Design review of a minibinder against an Actinoplanes HTH luxR-type domain-containing protein

The target was an HTH luxR-type domain-containing protein from Actinoplanes.

Target sequence: MTGYNVRERVYVTPAQQEVLRLLAEGDTDQEIAATLGVSKGTVETHIKALRWALTACNRTHVVARGYQEGLLPTDRKVTS

Starting minibinder sequence: MSERELRKAIVRLLAELPPGSPELIRRKQELKGQAESPEGGRRVLLEIADDFAEAGEPEDAAMARELAAQ

Backbone model:
């Protein structure tokens, strides 16, 4: 089963991408909802979708996977 | 460093370094030392450890738990 199961890039919707970014900042569901202008229930639905898309079972794992998959910007100084 | 900022920094480090690397351990110890309180740093590490244990990452969970105990 080759070629049709390409996992090089994890895709999430633009709304899910914004939720992921705010999760990485440590925002609560309520803070995320306020920032995006949606209900807390909508945020919870997006987080569930992120857990499925990133094969993650909780918020911390979602964020870690987001960095690993390149969906989150690294803000560290690039030093070698 | 607040508990929120500490949590963010530790999770970002997991994306930069493989689990169990000596550099990751050293960096986590340095960040824990920058916490505003020792209890806060310990709580953050234990919460991260619990999250990784739930995620099926027992090596990362064990490491975070050991660092929290120091």
């Amino acid at each position: 089963m080759t070629g049709y199961n390409v996992r090089e890039r994890v895709y999430v919707t633009p709304a899910q991408q914004e939720v992921l970014r705010l999760l990485a900042e440590g925002d609560t569901d309520q803070e995320i909802a306020a920032t995006l202008g949606v209900s807390k229930g909508t945020v919870e639905t997006h987080i569930k979708a992120l857990r499925w898309a990133l094969t993650a079972c909780n918020r911390t794992h979602v964020v870690a996977r987001g960095y690993q998959e390149g969906l989150l910007p690294t803000d560290r100084k690039v030093t070698s | 460093m607040s508990e929120r900022e500490l949590r963010k920094a530790i999770v970002r480090l997991l994306a930069e370094l493989p689990p169990g690397s000596p550099e990751l351990i050293r960096r986590k110890q340095e960040l824990k030392g920058q916490a505003e309180s020792p209890e806060g740093g310990r709580r953050v590490l234990l919460e991260i450890a619990d999250d990784f244990a739930e995620a099926g990452e027992p090596e990362d969970a064990a490491m975070a738990r050991e660092l929290a105990a120091q």

All complexes were modeled, and the binding outcomes drawn from them are predictions, not measurements.

The first variant combined R to M at position 12, E to D at 54 and A to E at 55, and the predicted call was reduced binding. Binder R12 had rested against target Y67 and D75, E54 had hydrogen-bonded to target N58, and A55 had touched target H61. The variant could not be docked reliably, leaving the cause open.

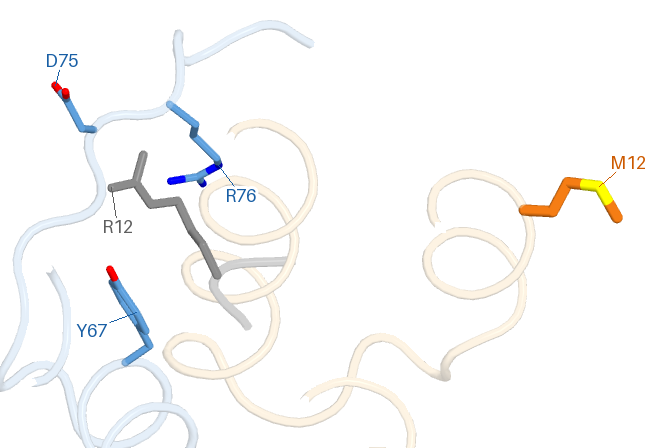
R to M at 12, overlaid on the parent pose near target Y67, D75 and R76, with the old side chain gray, the new orange and the target blue. Each close-up shows one of several predicted models, with close polar atoms joined by dashes; the text counts only contacts that most of the models share.

Once E to T at position 16 and E to R at 54 were introduced, the modeled interaction weakened. Binder E16 had lain against target R76, and E54 against target C57 and N58. No dependable pose emerged, though losing an acid beside an arginine may have contributed.

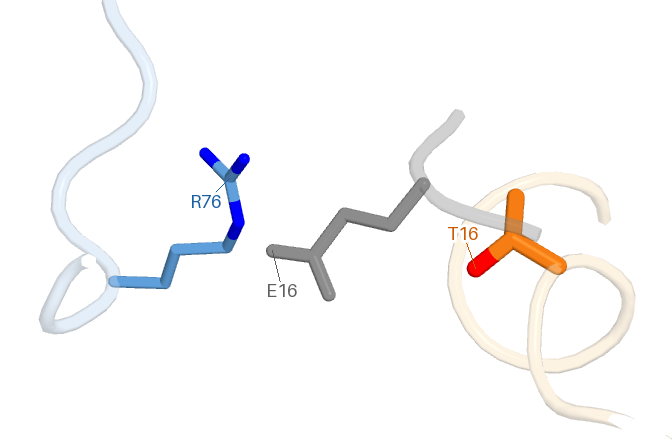
E to T at 16, overlaid on the parent pose near target R76.

In the variant with R to Q at position 4 and V to N at 11, predicted binding fell and the placement became uncertain. Both residues lay on the binder's first helix, where R4 had formed salt bridges with target D27 and E31, and V11 had covered target V63 and A64. Glutamine lacks the charge, and asparagine probably suited that nonpolar patch poorly.

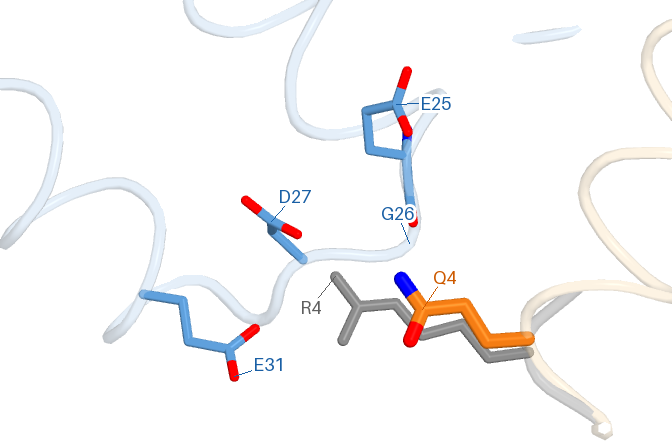
R to Q at 4, overlaid on the parent pose near target E25, G26, D27 and E31.

In silico, R to K at position 12 with E to P at 54 lowered affinity, leaving no trustworthy pose. Lysine kept the charge near target D75. Proline, however, could not reproduce glutamate's hydrogen bond to target N58 and may have distorted the binder's third helix.

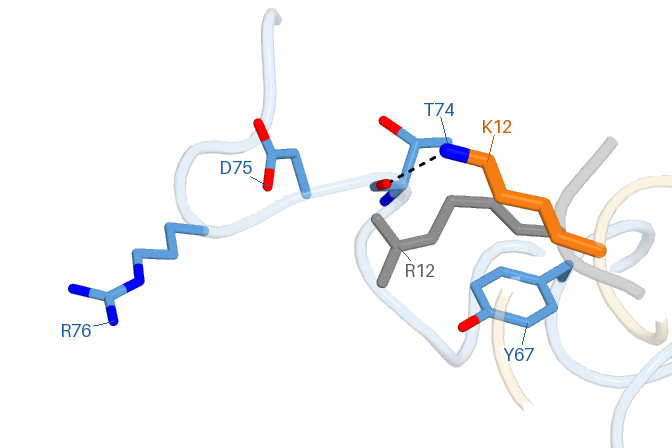
R to K at 12, near target Y67, T74, D75 and R76.

Predicted binding after K to H at position 8, L to N at 14 and D to H at 51 was worse than that of the parent sequence. Binder K8 had paired with target E25, L14 had grazed target Q68, and D51 had hydrogen-bonded to target N58 and T60. Histidine might have fitted either polar site poorly, but the complex was too uncertain to tell.

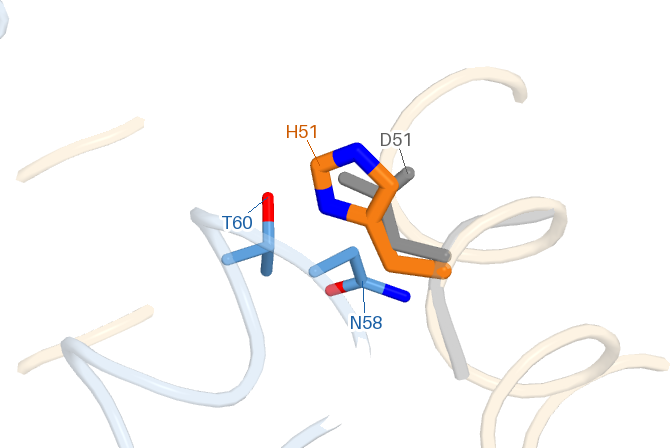
D to H at 51, overlaid on the parent pose near target N58 and T60.

Our model estimated that A to K at position 15, E to R at 54 and E to D at 57 diminished binding, and it settled on no clear arrangement. Binder A15 had sat against target Y67, where lysine may have been too long. Position 54 had its charge reversed, while the binder's loop residue E57 had only brushed target H61.

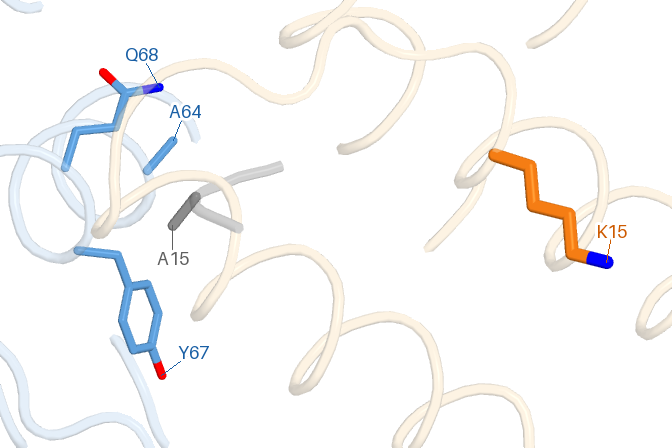
A to K at 15, overlaid on the parent pose near target A64, Y67 and Q68.

For R to E at position 7 with D to N at 51, the prediction was reduced binding, without a reliable pose. Binder R7 had made no lasting target contact, and asparagine resembles the aspartate that had bonded to target N58 and T60. The contacts offered no clear explanation.

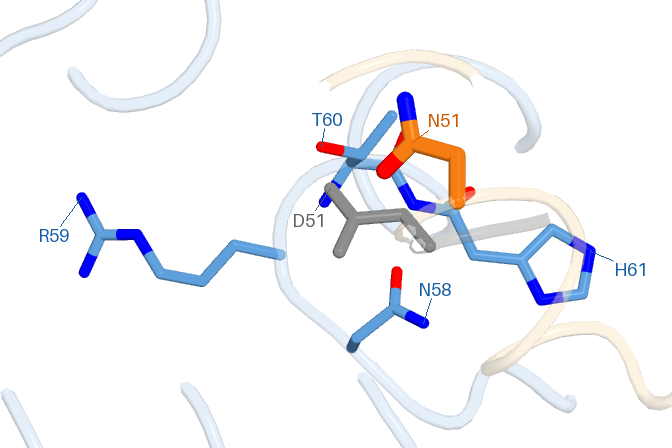
D to N at 51, overlaid on the parent pose near target N58, R59, T60 and H61.

With K to M at position 8 and D to K at 60 in place, the computed interaction strengthened, and this variant became the parent sequence. Binder M8 gave up the salt bridge to target E25 but lay across A24, E25 and G26, suggesting that this surface suited a flexible nonpolar chain. Binder K60 lightly touched target Q68, while V11 gained contact with target T60 and A15 with target A64. Neither mutation was tested alone.

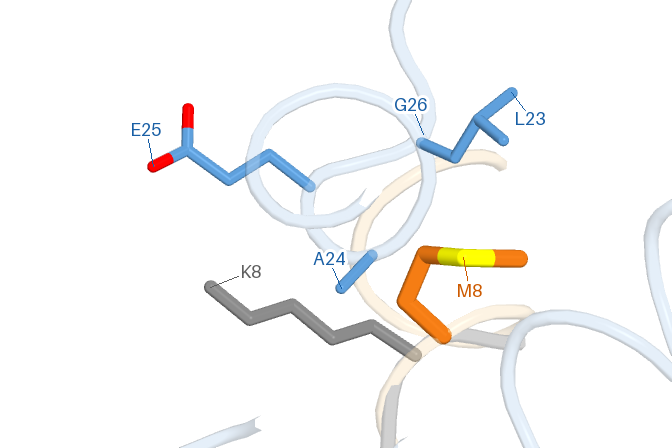
K to M at 8, near target L23, A24, E25 and G26.

In the variant carrying A to E at position 15 and A to L at 55, the modeled interaction was weakened. Binder E15 hydrogen-bonded to target Q68 but left A64, and L55 reached target R65 as well as H61. Despite some new contacts elsewhere, binder R4 lost its salt bridges and M8 lost target E25. The larger side chains may have shifted the binder.

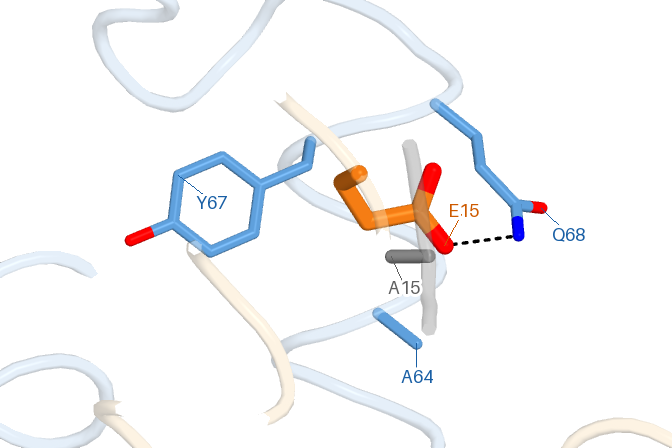
A to E at 15, near target A64, Y67 and Q68.

R to E at position 12 with K to A at 60 was expected to lower affinity. In the parent sequence, R12 had bonded to the backbone of target P73 and T74 and paired with D75. E12 kept target Y67 and paired with R76 instead, apparently an inadequate trade, although binder A60 also lost the light touch on target Q68.

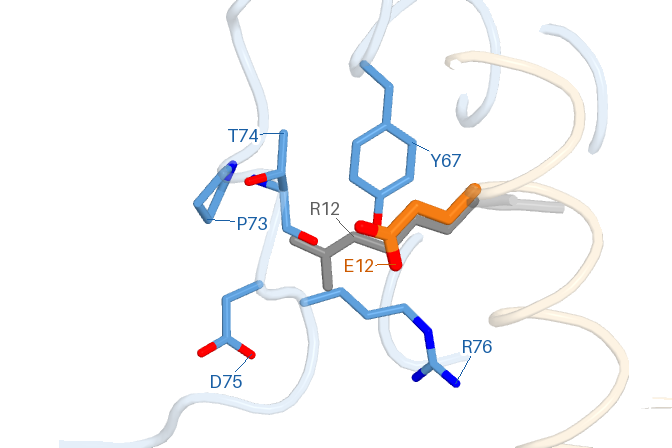
R to E at 12, near target Y67, P73, T74, D75 and R76.

After D to L at position 51 and E to H at 54, predicted binding was far worse than that of the parent sequence, and no credible pose remained. Both binder acids had hydrogen-bonded around target N58. Leucine's side chain cannot do so, which probably undermined this polar anchor.

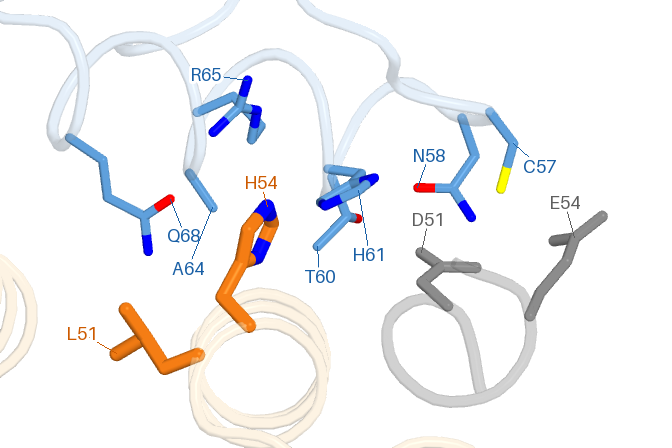
D to L at 51 and E to H at 54, overlaid on the parent pose near target C57, N58, T60 and H61.

By our model's estimate, R to E at position 4 with A to E at 15 sharply diminished binding and left the docking unresolved. Glutamate at 4 would face target D27 and E31, likely replacing attraction with repulsion. Binder E15 had docked in an earlier variant, which cast suspicion on position 4 without isolating it.

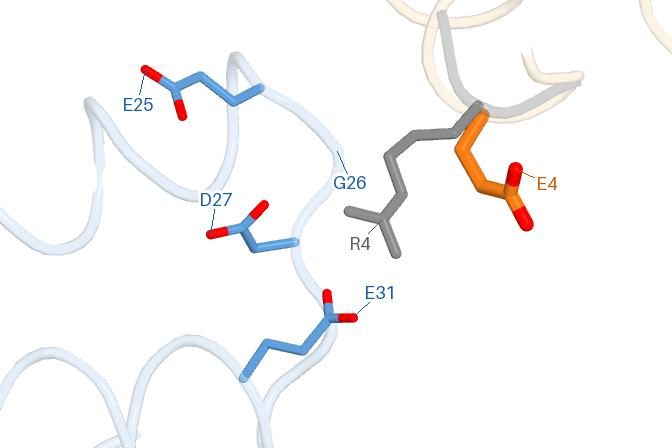
R to E at 4, overlaid on the parent pose near target E25, G26, D27 and E31.

The predicted call on M to K at position 8 with D to N at 51 was reduced binding. Binder K8 regained the salt bridge to target E25 but lost G26, while N51 kept aspartate's contacts. This fitted a preference for methionine at 8, though the lost charge at 51 could also have mattered.

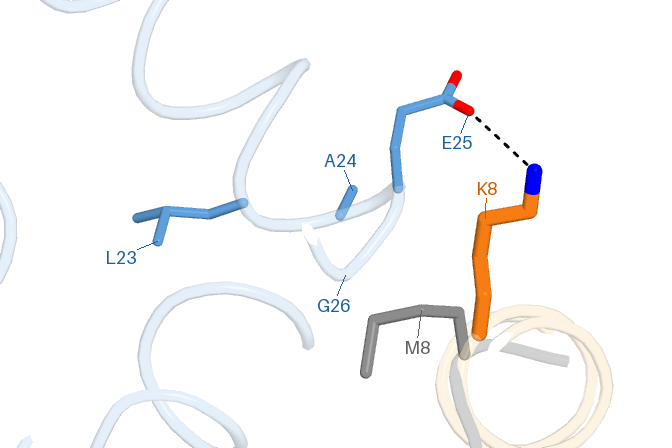
M to K at 8, near target L23, A24, E25 and G26.

Once R to N at position 4, R to M at 12 and A to L at 15 were introduced, predicted binding weakened. Binder N4 retained only target G26, and M12 stayed on target Y67 without arginine's polar bonds. L15 pressed against target Q68, while binder M8 and V11 lost contacts. Added nonpolar bulk seemingly could not replace the arginines.

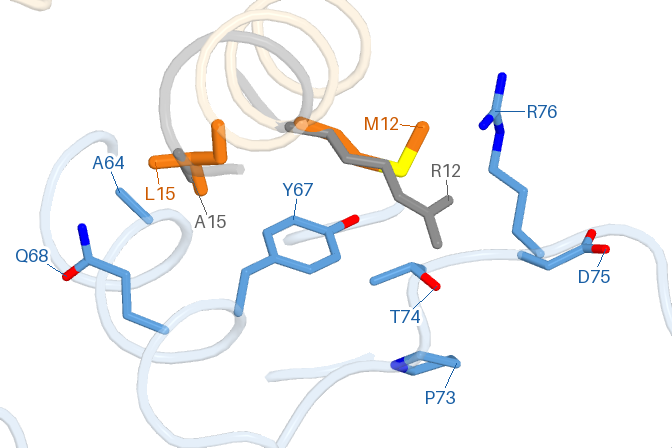
R to M at 12 and A to L at 15, near target A64, Y67, Q68, T74 and D75.

In the variant with L to F at position 6 and E to R at 36, the modeled interaction was strengthened, and both mutations entered the parent sequence. Neither site, in the binder's first helix and a loop respectively, steadily touched the target before or after. Contacts therefore did not explain the gain.

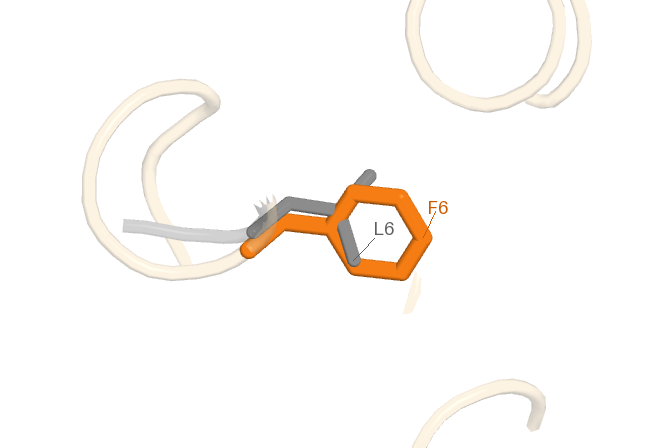
L to F at 6, with no target residue close enough to draw.

In silico, A to R at position 15 with D to L at 51 lowered affinity greatly and gave no convincing complex. Arginine probably crowded target A64, Y67 and Q68, where alanine had nestled, and leucine removed the polar side chain facing target N58 and T60.

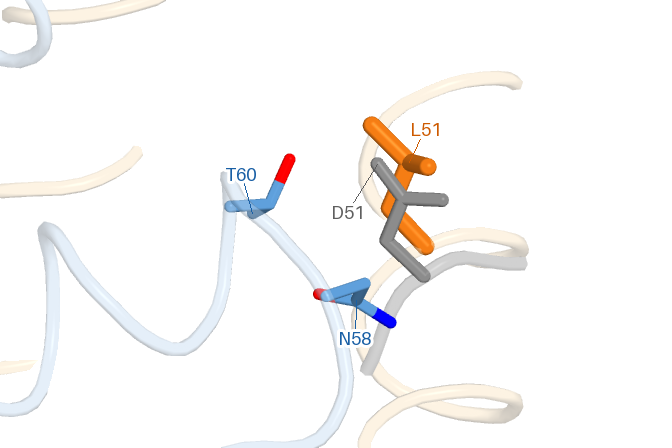
D to L at 51, overlaid on the parent pose near target N58 and T60.

Predicted binding after K to A at position 28, E to A at 39 and Q to S at 70 was far better than that of the parent sequence, which this variant replaced. None of these binder positions held a target contact before or after. Alanine favors helices and may have steadied the second and third, but that was only an inference.

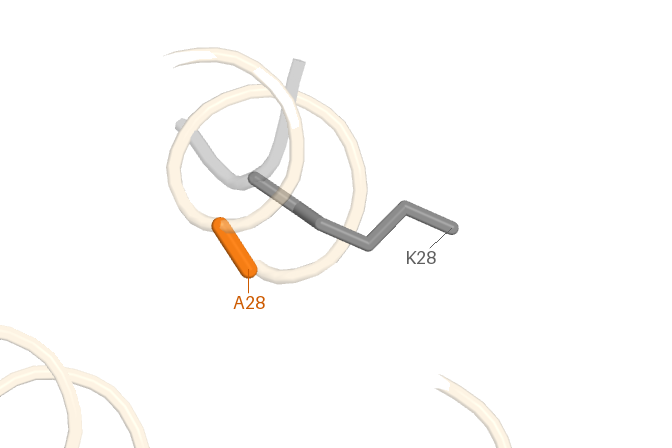
K to A at 28, with no target residue close enough to draw.

Our model estimated that A to R at position 15 with E to S at 16 greatly diminished binding, with no secure placement. Both original binder residues had leaned on target Y67. Arginine may again have been too large, while serine may have been too short to reach the ring.

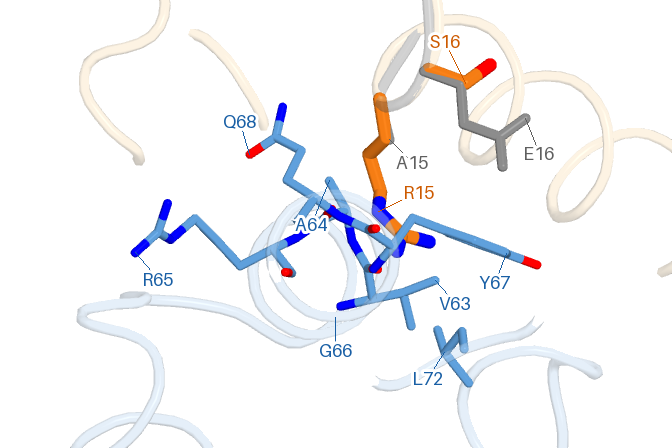
A to R at 15 and E to S at 16, overlaid on the parent pose near target A64, Y67 and Q68.

The best design carried F6, M8, A28, R36, A39, K60 and S70. It had a confidently modeled interface and was predicted to bind far better than the start.

Final sequence: MSEREFRMAIVRLLAELPPGSPELIRRAQELKGQARSPAGGRRVLLEIADDFAEAGEPEKAAMARELAAS

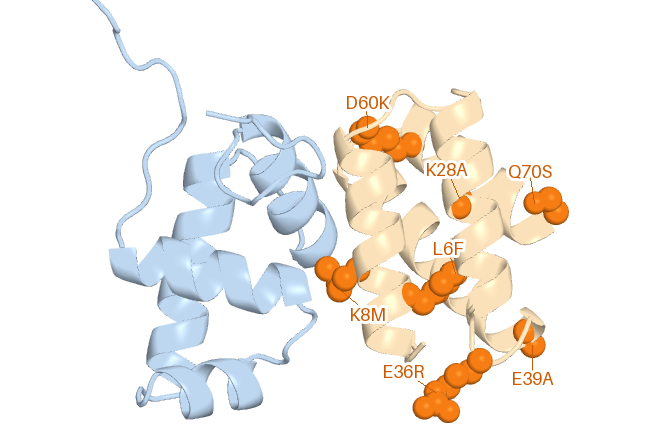
The final complex, with the target pale blue, the binder pale orange and side chains changed from the start as orange spheres.

Because mutations always came in groups, preferences at single positions remained inferences. On the binder's first helix, the predictions favored arginine at 4 against target D27 and E31, methionine at 8 across A24 to G26, and nonpolar valine at 11 on V63 and A64. They also favored arginine at 12 reaching target Y67 and the P73 backbone, small alanine at 15, and glutamate at 16 beside Y67. On the third helix, they favored D51 and E54 hydrogen-bonding around target N58, F52 covering target T60 and A64, and small A55 against target H61, to which the binder's E57 also bonded.

The predictions disfavored variants that removed either arginine, enlarged 15 or 55, or replaced the acids at 51 and 54, with especially large losses among those carrying E4, R15 or L51. The largest predicted gain came from keeping that interface and changing residues outside it.